# Editing a minibinder against a Mammaliicoccus 8-oxo-dGTP diphosphatase

A phenylalanine sits in a loop at one end of the binding site on this target, an 8-oxo-dGTP diphosphatase from Mammaliicoccus. Beyond it runs a β-strand, flanked by charged and hydrophobic side chains. The starting minibinder, 73 residues long, pairs its C-terminal strand with this strand and rests its second helix against the loop. All structures here come from modelling, and every effect on binding is a prediction made from them, not a measurement.

Target sequence: MVNQNQEYFCCQRPINKTMGGYWEFPGGKIKQDEDPVNALKREIKEELDTNINVIKFLGQSQYDYEFGRVILEVFLCELAENKYSLIEHQDSKWLRKEELSKLDFAPADIEILEWL

Starting binder sequence: MSEIQRAVEEYKNKSPEDKIAMAEWLREYKSPEEIRSLSEEDKEVLRDFIGDENFEKALNGDFDLEFRFRKAV

Here is the predicted structure of the unmutated complex.
């Protein structure tokens, strides 16, 4: 999610979870038969208790593991409200694009940083 | 809870890497025959967690699974 100051919202995974302490962009798994925009709004409501506007599709990335792969479908979004709560994550930051590389992003999310 | 339901609950984090961990668990602990023998309820639980395409791959012993996520940037 991007704000009026061209800062991007990123979240820190809880330390006790897979890749704990790593940073990521918020989102969730793709479910069958759900409109992509409505799905993303639902996932953000679940994770952050807020509403978003989806602006445009940015692209798709792939990260390969030894036995499997992760595909990310990435959308540019903005907050529709001036509030949010961290339901699943332990921390968050609003950072300009040039500052994002200072954080340790989860491997699957790293390619997204090049698109911003 | 069945073994499948417990595994799904253990890896029910919101991260993509939890899906990969489930794929590794299936590869290590389940044969295609064991997956075919699951109750219809357990098949539905597994299918819902890994998706239809991945479920078909697992039935044929292919654990090179693919997981799709959306991200808000």
């Amino acid at each position: 999610m991007v704000n009026q100051n061209q800062e991007y919202f990123c979240c820190q995974r809880p330390i006790n979870k897979t890749m704990g302490g790593y940073w990521e962009f918020p989102g969730g798994k793709i479910k069958q038969d759900e409109d992509p925009v409505n799905a993303l709004k639902r996932e953000i409501k679940e994770e952050l208790d807020t509403n978003i506007n989806v602006i445009k599709f940015l692209g798709q990335s792939q990260y390969d593991y030894e036995f499997g792969r992760v595909i990310l479908e990435v959308f540019l979004c903005e907050l529709a409200e001036n509030k949010y709560s961290l339901i699943e994550h332990q921390d968050s930051k609003w950072l300009r694009k040039e500052e994002l590389s200072k954080l340790d992003f989860a491997p699957a999310d790293i390619e997204i940083l090049e698109w911003l | 809870m069945s073994e499948i339901q417990r595994a799904v609950e253990e890896y029910k984090n919101k991260s993509p890497e939890d899906k990969i961990a489930m794929a590794e668990w299936l590869r290590e602990y389940k044969s295609p025959e064991e997956i075919r023998s699951l109750s219809e309820e357990d098949k539905e639980v597994l299918r819902d967690f890994i998706g239809d395409e991945n479920f078909e791959k697992a039935l044929n012993g292919d654990f090179d699974l693919e997981f799709r996520f959306r991200k808000a940037v």

Each trial edits the binder and is compared with the working design, the best one up to that point. Residues belong to the binder unless marked as the target's.

## Trial 1: E17D/L65V

Glu17, in helix 2, forms a salt bridge with target Arg13, hydrogen-bonds to target Tyr65 and touches target Thr18 and Met19. Leu65 pairs its backbone with target Arg69. E17D/L65V is predicted to impair binding and is dropped. Val65 preserves the pairing, but Asp17 keeps only the tyrosine hydrogen bond, probably because it is too short to reach the arginine.

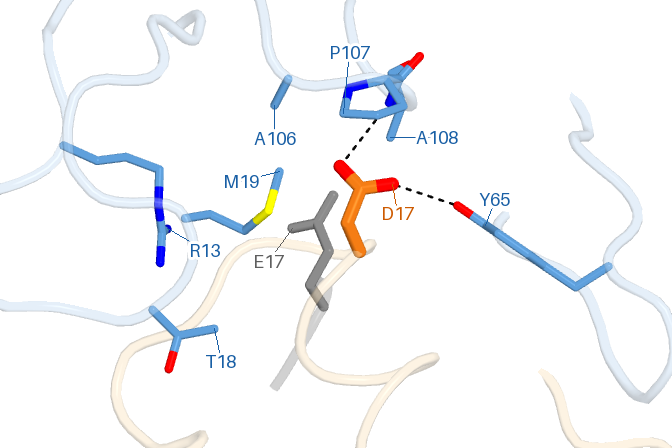
E17D with target Arg13, Met19 and Tyr65; in close-ups the old side chain is gray, the new one orange and the target's residues blue. Dashes in these pictures mark polar contacts in a single prediction; only those that persist from model to model count as bonds in the text.

## Trial 2: E17K/D48H/R70I

E17K reverses the charge facing target Arg13, and D48H changes a residue that grazes target Lys29. R70I replaces a strand arginine that bridges to target Glu73 and lies against target Ile30, Pro36 and Phe75. Computed binding goes down sharply, and the edits are discarded. Lys17 nearly leaves the interface, His48 stays marginal, and Ile70 finds hydrophobic partners such as target Leu40 but cannot form the salt bridge. Losing either charge pair could contribute.

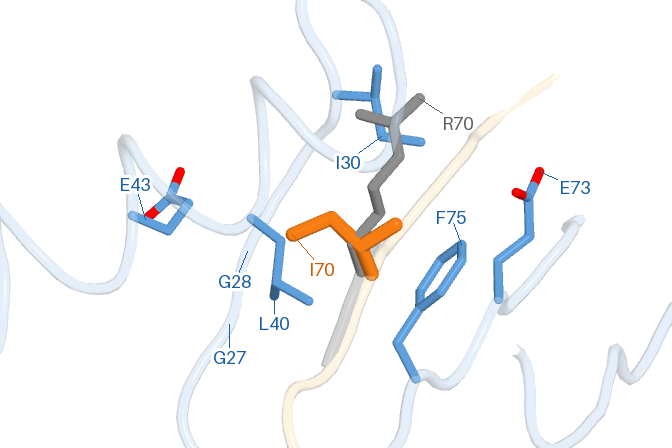
R70I with target Ile30, Leu40, Glu73 and Phe75.

## Trial 3: K14F/E17D

Lys14, in the loop before helix 2, forms a salt bridge with target Glu88, while Glu17 engages target Arg13 and Tyr65. With K14F/E17D, predicted affinity falls, so neither edit stays. Phe14 lies against target Lys29 instead, and Asp17 only brushes the surface. The lost salt bridges are a plausible cause.

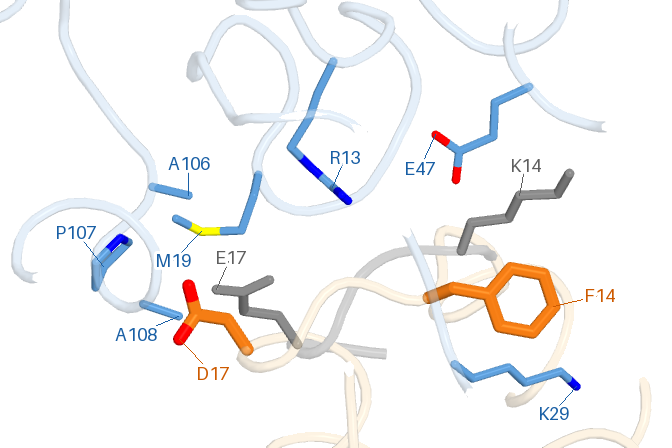
K14F and E17D with target Arg13, Met19, Lys29 and Glu47.

## Trial 4: N13Y/F67W

Asn13 hydrogen-bonds to target Lys17, and Phe67 pairs through its backbone with target Arg69 and Ile71. N13Y/F67W is predicted to weaken binding and is set aside. Tyr13 touches the lysine without the hydrogen bond, and Trp67 adds bulk but no new partner, so the larger rings seem to offer little in return.

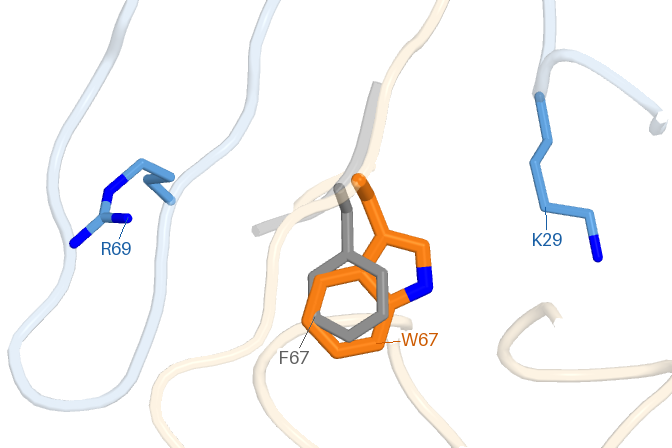
F67W with target Lys29 and Arg69.

## Trial 5: E17L/E44Q

E17L removes the carboxylate that meets target Arg13 and Tyr65; E44Q alters a helix 4 residue with no lasting target contact. Computed binding goes down, and the working design stands. Leu17 packs against both target residues without polar bonds, and Gln44 stays clear. Asp18 takes over the bridge to the arginine, but its hydrogen bond to target Thr18 and that of Asn13 to target Lys17 disappear, which may explain the cost.

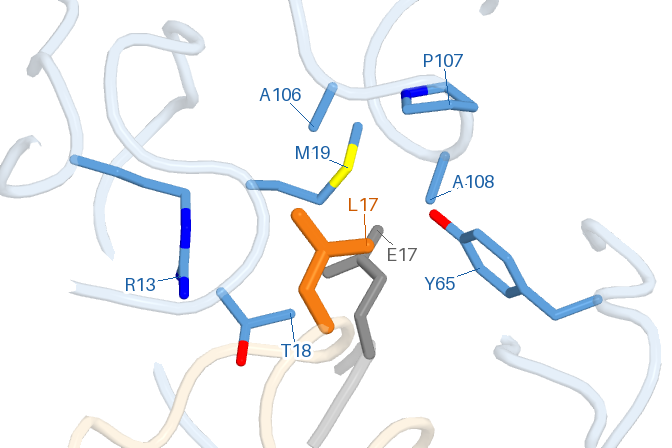
E17L with target Arg13, Thr18, Met19 and Tyr65.

## Trial 6: E24K/A72L

Glu24, in helix 2, has no stable partner on the target. Ala72, near the strand's end, sits against target Leu40, Ile44 and Cys77. Predicted affinity rises with E24K/A72L, which becomes the working design. Lys24 lies against the loop phenylalanine, target Phe67, presumably through its aliphatic stem. Leu72 extends its packing to target Met1 and Pro26 but gives up a backbone hydrogen bond to the methionine. Either edit could supply the gain.

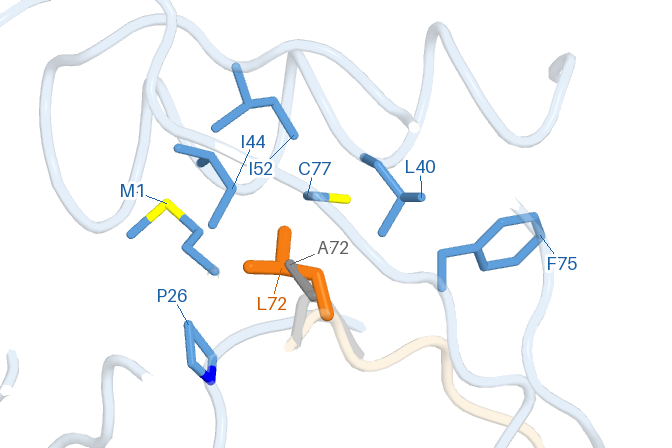
A72L with target Met1, Pro26, Leu40, Ile44 and Cys77.

## Trial 7: E17M/R70Q

E17M/R70Q neutralizes Glu17 and Arg70, the salt-bridge partners of target Arg13 and Glu73, respectively. The pair is predicted to impair binding and is not kept. Met17 retains only packing, while Gln70 hydrogen-bonds to the backbone of target Pro36. That bond may be a poor substitute for a charge pair, and Arg68 also loses its hold on target Ile30.

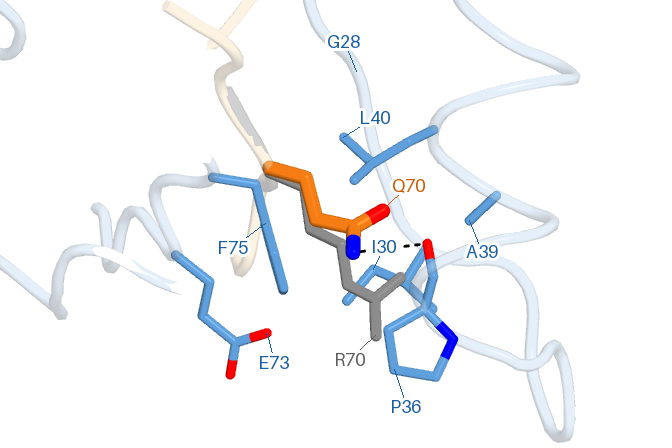
R70Q with target Ile30, Pro36, Glu73 and Phe75.

## Trial 8: Y11F/K14R

Tyr11, in helix 1, makes no persistent target contact, and Lys14 now bridges to target Glu46 and Glu88. Y11F/K14R is predicted to improve binding, and both edits are carried forward. Phe11 only skims target Thr18. Arg14 keeps the bridge to target Glu46 and packs against target Glu47 and Glu88. Its broad guanidinium group plausibly suits this acidic cluster, although it is not tested alone.

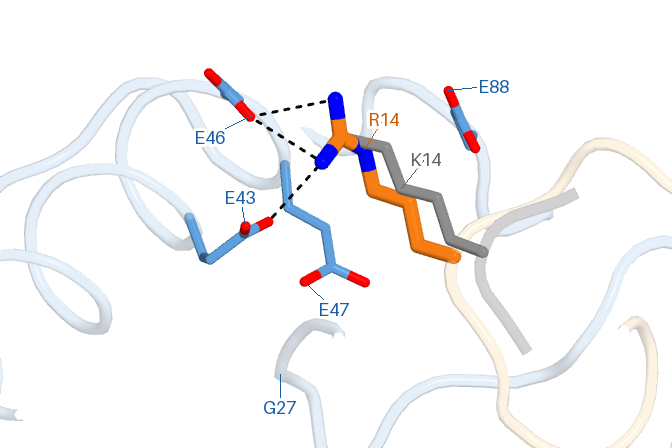
K14R with target Glu46, Glu47 and Glu88.

## Trial 9: K12G/Y29N

Neither Lys12, in the loop after helix 1, nor Tyr29, in helix 2, steadily touches the target. Computed binding goes up with K12G/Y29N, and the pair joins the working design. The new residues also stay out of contact, but Arg14 trades its bridge to target Glu46 for bridges to target Glu24 and Glu47. Glycine may let the loop reposition the arginine, an indirect effect.

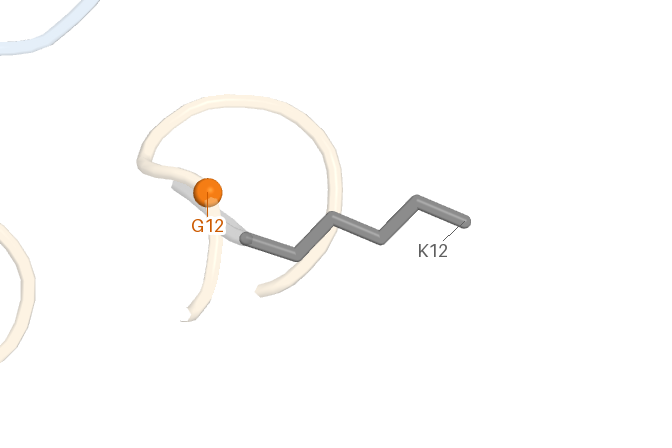
K12G, with no target residue near enough to be drawn.

## Trial 10: E17L/F49Y

Glu17 still bonds to target Arg13 and Tyr65 but now also lies near the like charges of target Glu24 and Asp109. Phe49, in helix 4, is off the interface. E17L/F49Y leaves predicted affinity essentially unchanged and is not adopted. Tyr49 gains no contact, Leu17 keeps the packing, and Asp18 again bridges to the arginine. Relief of repulsion may offset the lost bonds, suggesting that the glutamate's value depends on its surroundings.

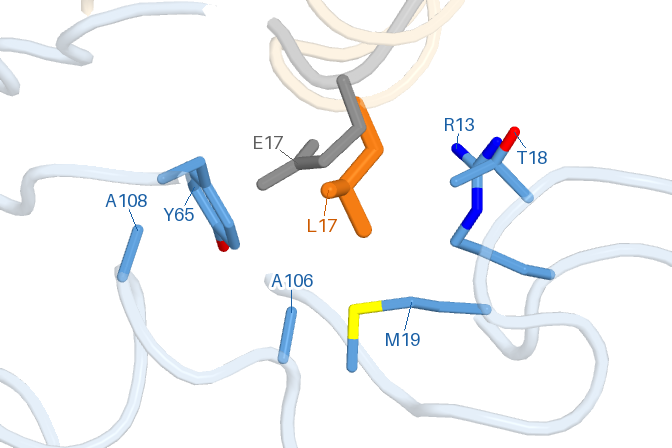
E17L with target Arg13, Met19, Tyr65 and Ala108.

## Trial 11: F67M/R68F

Phe67 pairs with the target strand, and Arg68 lies against target Ile30 and Ile71, bonding to the backbone of the former. Predicted affinity falls steeply with F67M/R68F, and the edits are abandoned. Met67 and Phe68 keep these contacts, so the local interactions do not explain the drop. Farther away, Arg14 loses its bonds to target Glu24 and His89.

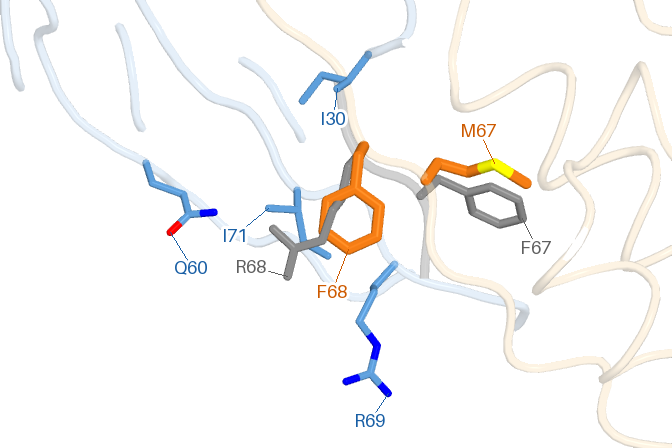
F67M and R68F with target Ile30, Gln60, Arg69 and Ile71.

## Trial 12: F11Y/F69Y/V73Y

F11Y/F69Y/V73Y introduces three tyrosines. Phe11 grazes target Thr18, Phe69 rests on target Gly28 and Lys29, and the terminal Val73 nestles among target Phe25, Val74, Leu76 and Leu116. The set is predicted to impair binding severely and is rejected. Tyr11 and Tyr69 keep their predecessors' contacts, while Tyr73 reaches the backbone of target Ile112 and Leu113, and Lys71 loses its packing against that isoleucine. Crowding in this hydrophobic pocket is one possible cause.

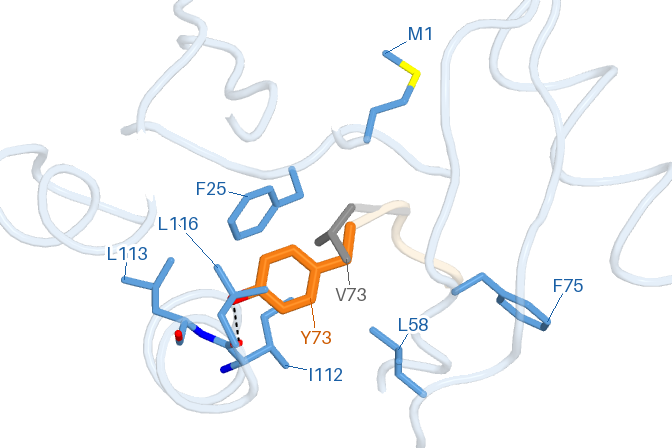
V73Y with target Phe25, Leu58, Ile112, Leu113 and Leu116.

## Trial 13: L65A/F67W

Leu65 and Phe67 meet the target strand through their backbones, at target Arg69 and Ile71. With L65A/F67W, computed binding goes down markedly, so the working design is retained. Ala65 and Trp67 preserve the pairing, but Asp64 loses its salt bridge to target Arg69. The original side chains may help position the strand against the binder's own body.

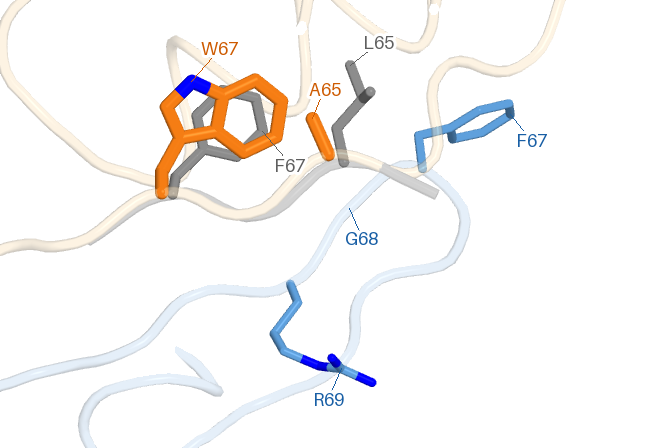
L65A and F67W with target Phe67, Gly68 and Arg69.

## Trial 14: A23V/R70L

Ala23 touches target Phe67, and Arg70 combines hydrophobic packing with its bridge to target Glu73. A23V/R70L lowers predicted affinity and goes no further. Val23 keeps the ring contact. Leu70 packs against target Ile30, Pro36, Ala39 and Leu40 but loses target Glu73 and Phe75. As with isoleucine and glutamine here, the missing charge is a likely factor, though always alongside other edits.

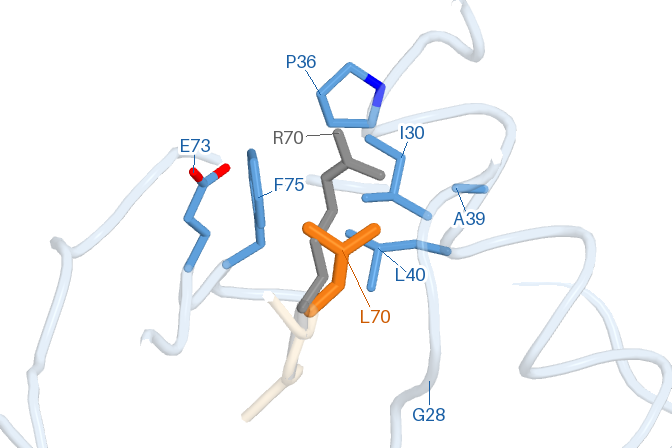
R70L with target Ile30, Pro36, Leu40, Glu73 and Phe75.

## Trial 15: E17D/I20Q

Glu17 bridges to target Arg13, and Ile20, one helical turn along, covers target Tyr65, Gly68 and Val70. Computed binding goes down substantially with E17D/I20Q, and both are left behind. Asp17 again misses the arginine. Gln20 hydrogen-bonds to the backbone of target Phe67 but leaves the glycine and valine, suggesting that an amide suits this nonpolar patch poorly.

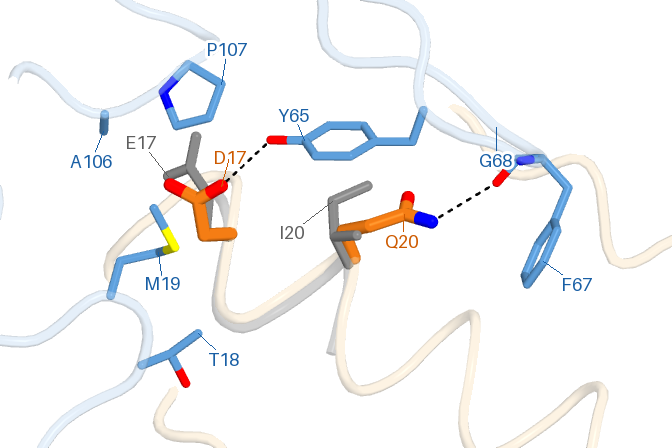
E17D and I20Q with target Met19, Tyr65, Phe67 and Gly68.

## Trial 16: F11Q/R68M/K71Y

Phe11 lies at the fringe by target Thr18, and Arg68 touches target Ile30 and Ile71. Lys71 bridges to target Glu24 and Asp109 and hydrogen-bonds to the backbone of target Phe25. F11Q/R68M/K71Y brings a large fall in predicted affinity and is discarded. Gln11 and Met68 keep the earlier contacts, whereas Tyr71 maintains strand pairing but loses the lysine's polar side-chain bonds. Leaving this acidic pocket without a cation is the likeliest cause.

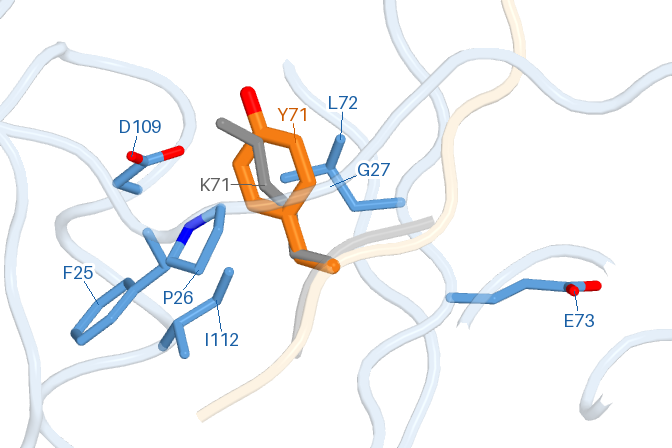
K71Y with target Phe25, Leu72, Asp109 and Ile112.

## Trial 17: V8I/L59A/L72A

Val8 in helix 1 and Leu59 in helix 5 lack steady target contacts, while Leu72 packs against target Met1, Pro26, Leu40, Ile44 and Cys77. Predicted affinity rises with V8I/L59A/L72A, giving a new working design. Ile8 and Ala59 remain off the interface, and Ala72 recovers the backbone bond to target Met1. The backbones of Glu9 and Phe11 now bond to target Lys17 and Thr18, respectively, perhaps because helix 1 settles differently. Leucine at position 72 thus appears dispensable.

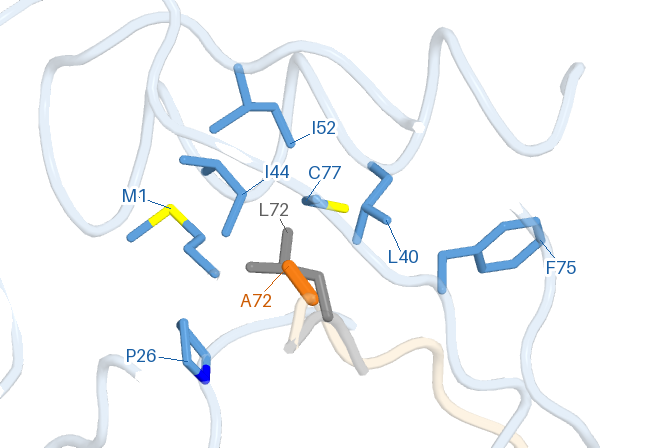
L72A with target Met1, Pro26, Leu40, Ile44 and Cys77.

## Trial 18: K24M/E66I

Lys24 lies against target Phe67. Glu66 forms a salt bridge with target Arg69 and touches target Ile71. K24M/E66I is predicted to impair binding and is not taken up. Met24 still meets the ring, but Ile20 and Ala23 lose contact with it, and Ile66 keeps only the target isoleucine. Both the missing charge pair and the looser packing may contribute.

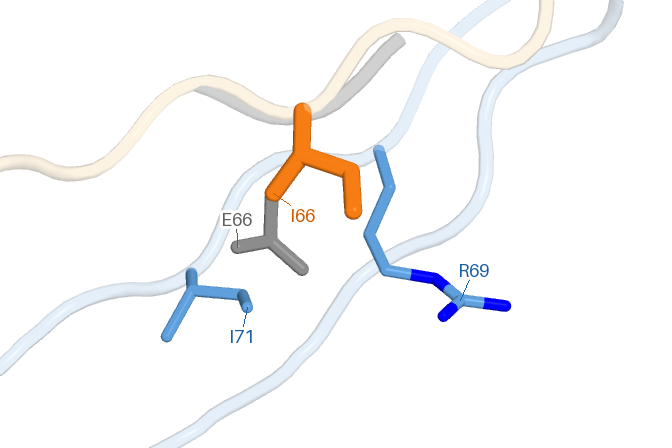
E66I with target Arg69 and Ile71.

## The final design

The best design is that of trial 17, which differs from the start by V8I/Y11F/K12G/K14R/E24K/Y29N/L59A. Its predicted binding is far better than the start's, and its interface is modelled with confidence.

Final binder sequence: MSEIQRAIEEFGNRSPEDKIAMAKWLRENKSPEEIRSLSEEDKEVLRDFIGDENFEKAANGDFDLEFRFRKAV

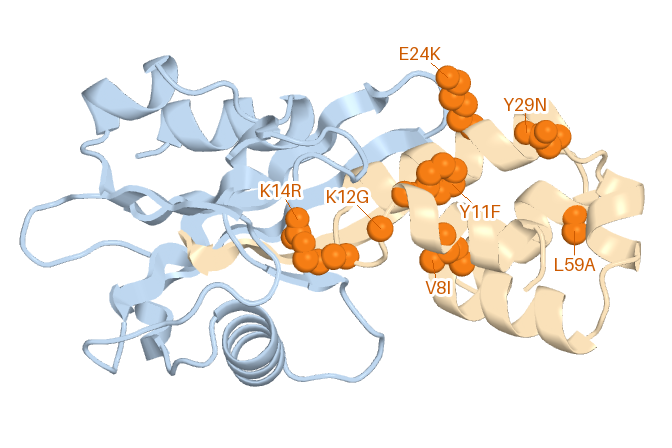
The final complex, with the target pale blue, the binder pale orange and side chains that differ from the start as orange spheres.

## What this target wants from a binder

The predictions favor a strand, binder residues 65–73, whose backbone pairs with the target from Arg69 to Cys77. Its side chains do best when they complement the local charges: Glu66 for target Arg69, Arg68 and Arg70 for target Glu73, and Lys71 for target Glu24 and Asp109. Position 72 accommodates alanine or leucine, and a compact valine suits the hydrophobic pocket at 73.

Away from the strand, the models favor Arg14 among the target's glutamates, hydrophobic Ile20 against target Tyr65 and Val70, and packing on target Phe67 from Ala23, Lys24 and Arg27. Position 17 seems to need enough length to reach target Arg13: glutamate serves, and leucine is tolerated in one setting.

Edits to avoid, judging by the predictions, include uncharged replacements for the strand's charged residues, aspartate or lysine at 17, glutamine at 20 and tyrosine at 73. Replacing Leu65 or Phe67 also accompanies predicted losses even when backbone pairing survives. Because every trial combines edits, these preferences for individual positions remain inferences.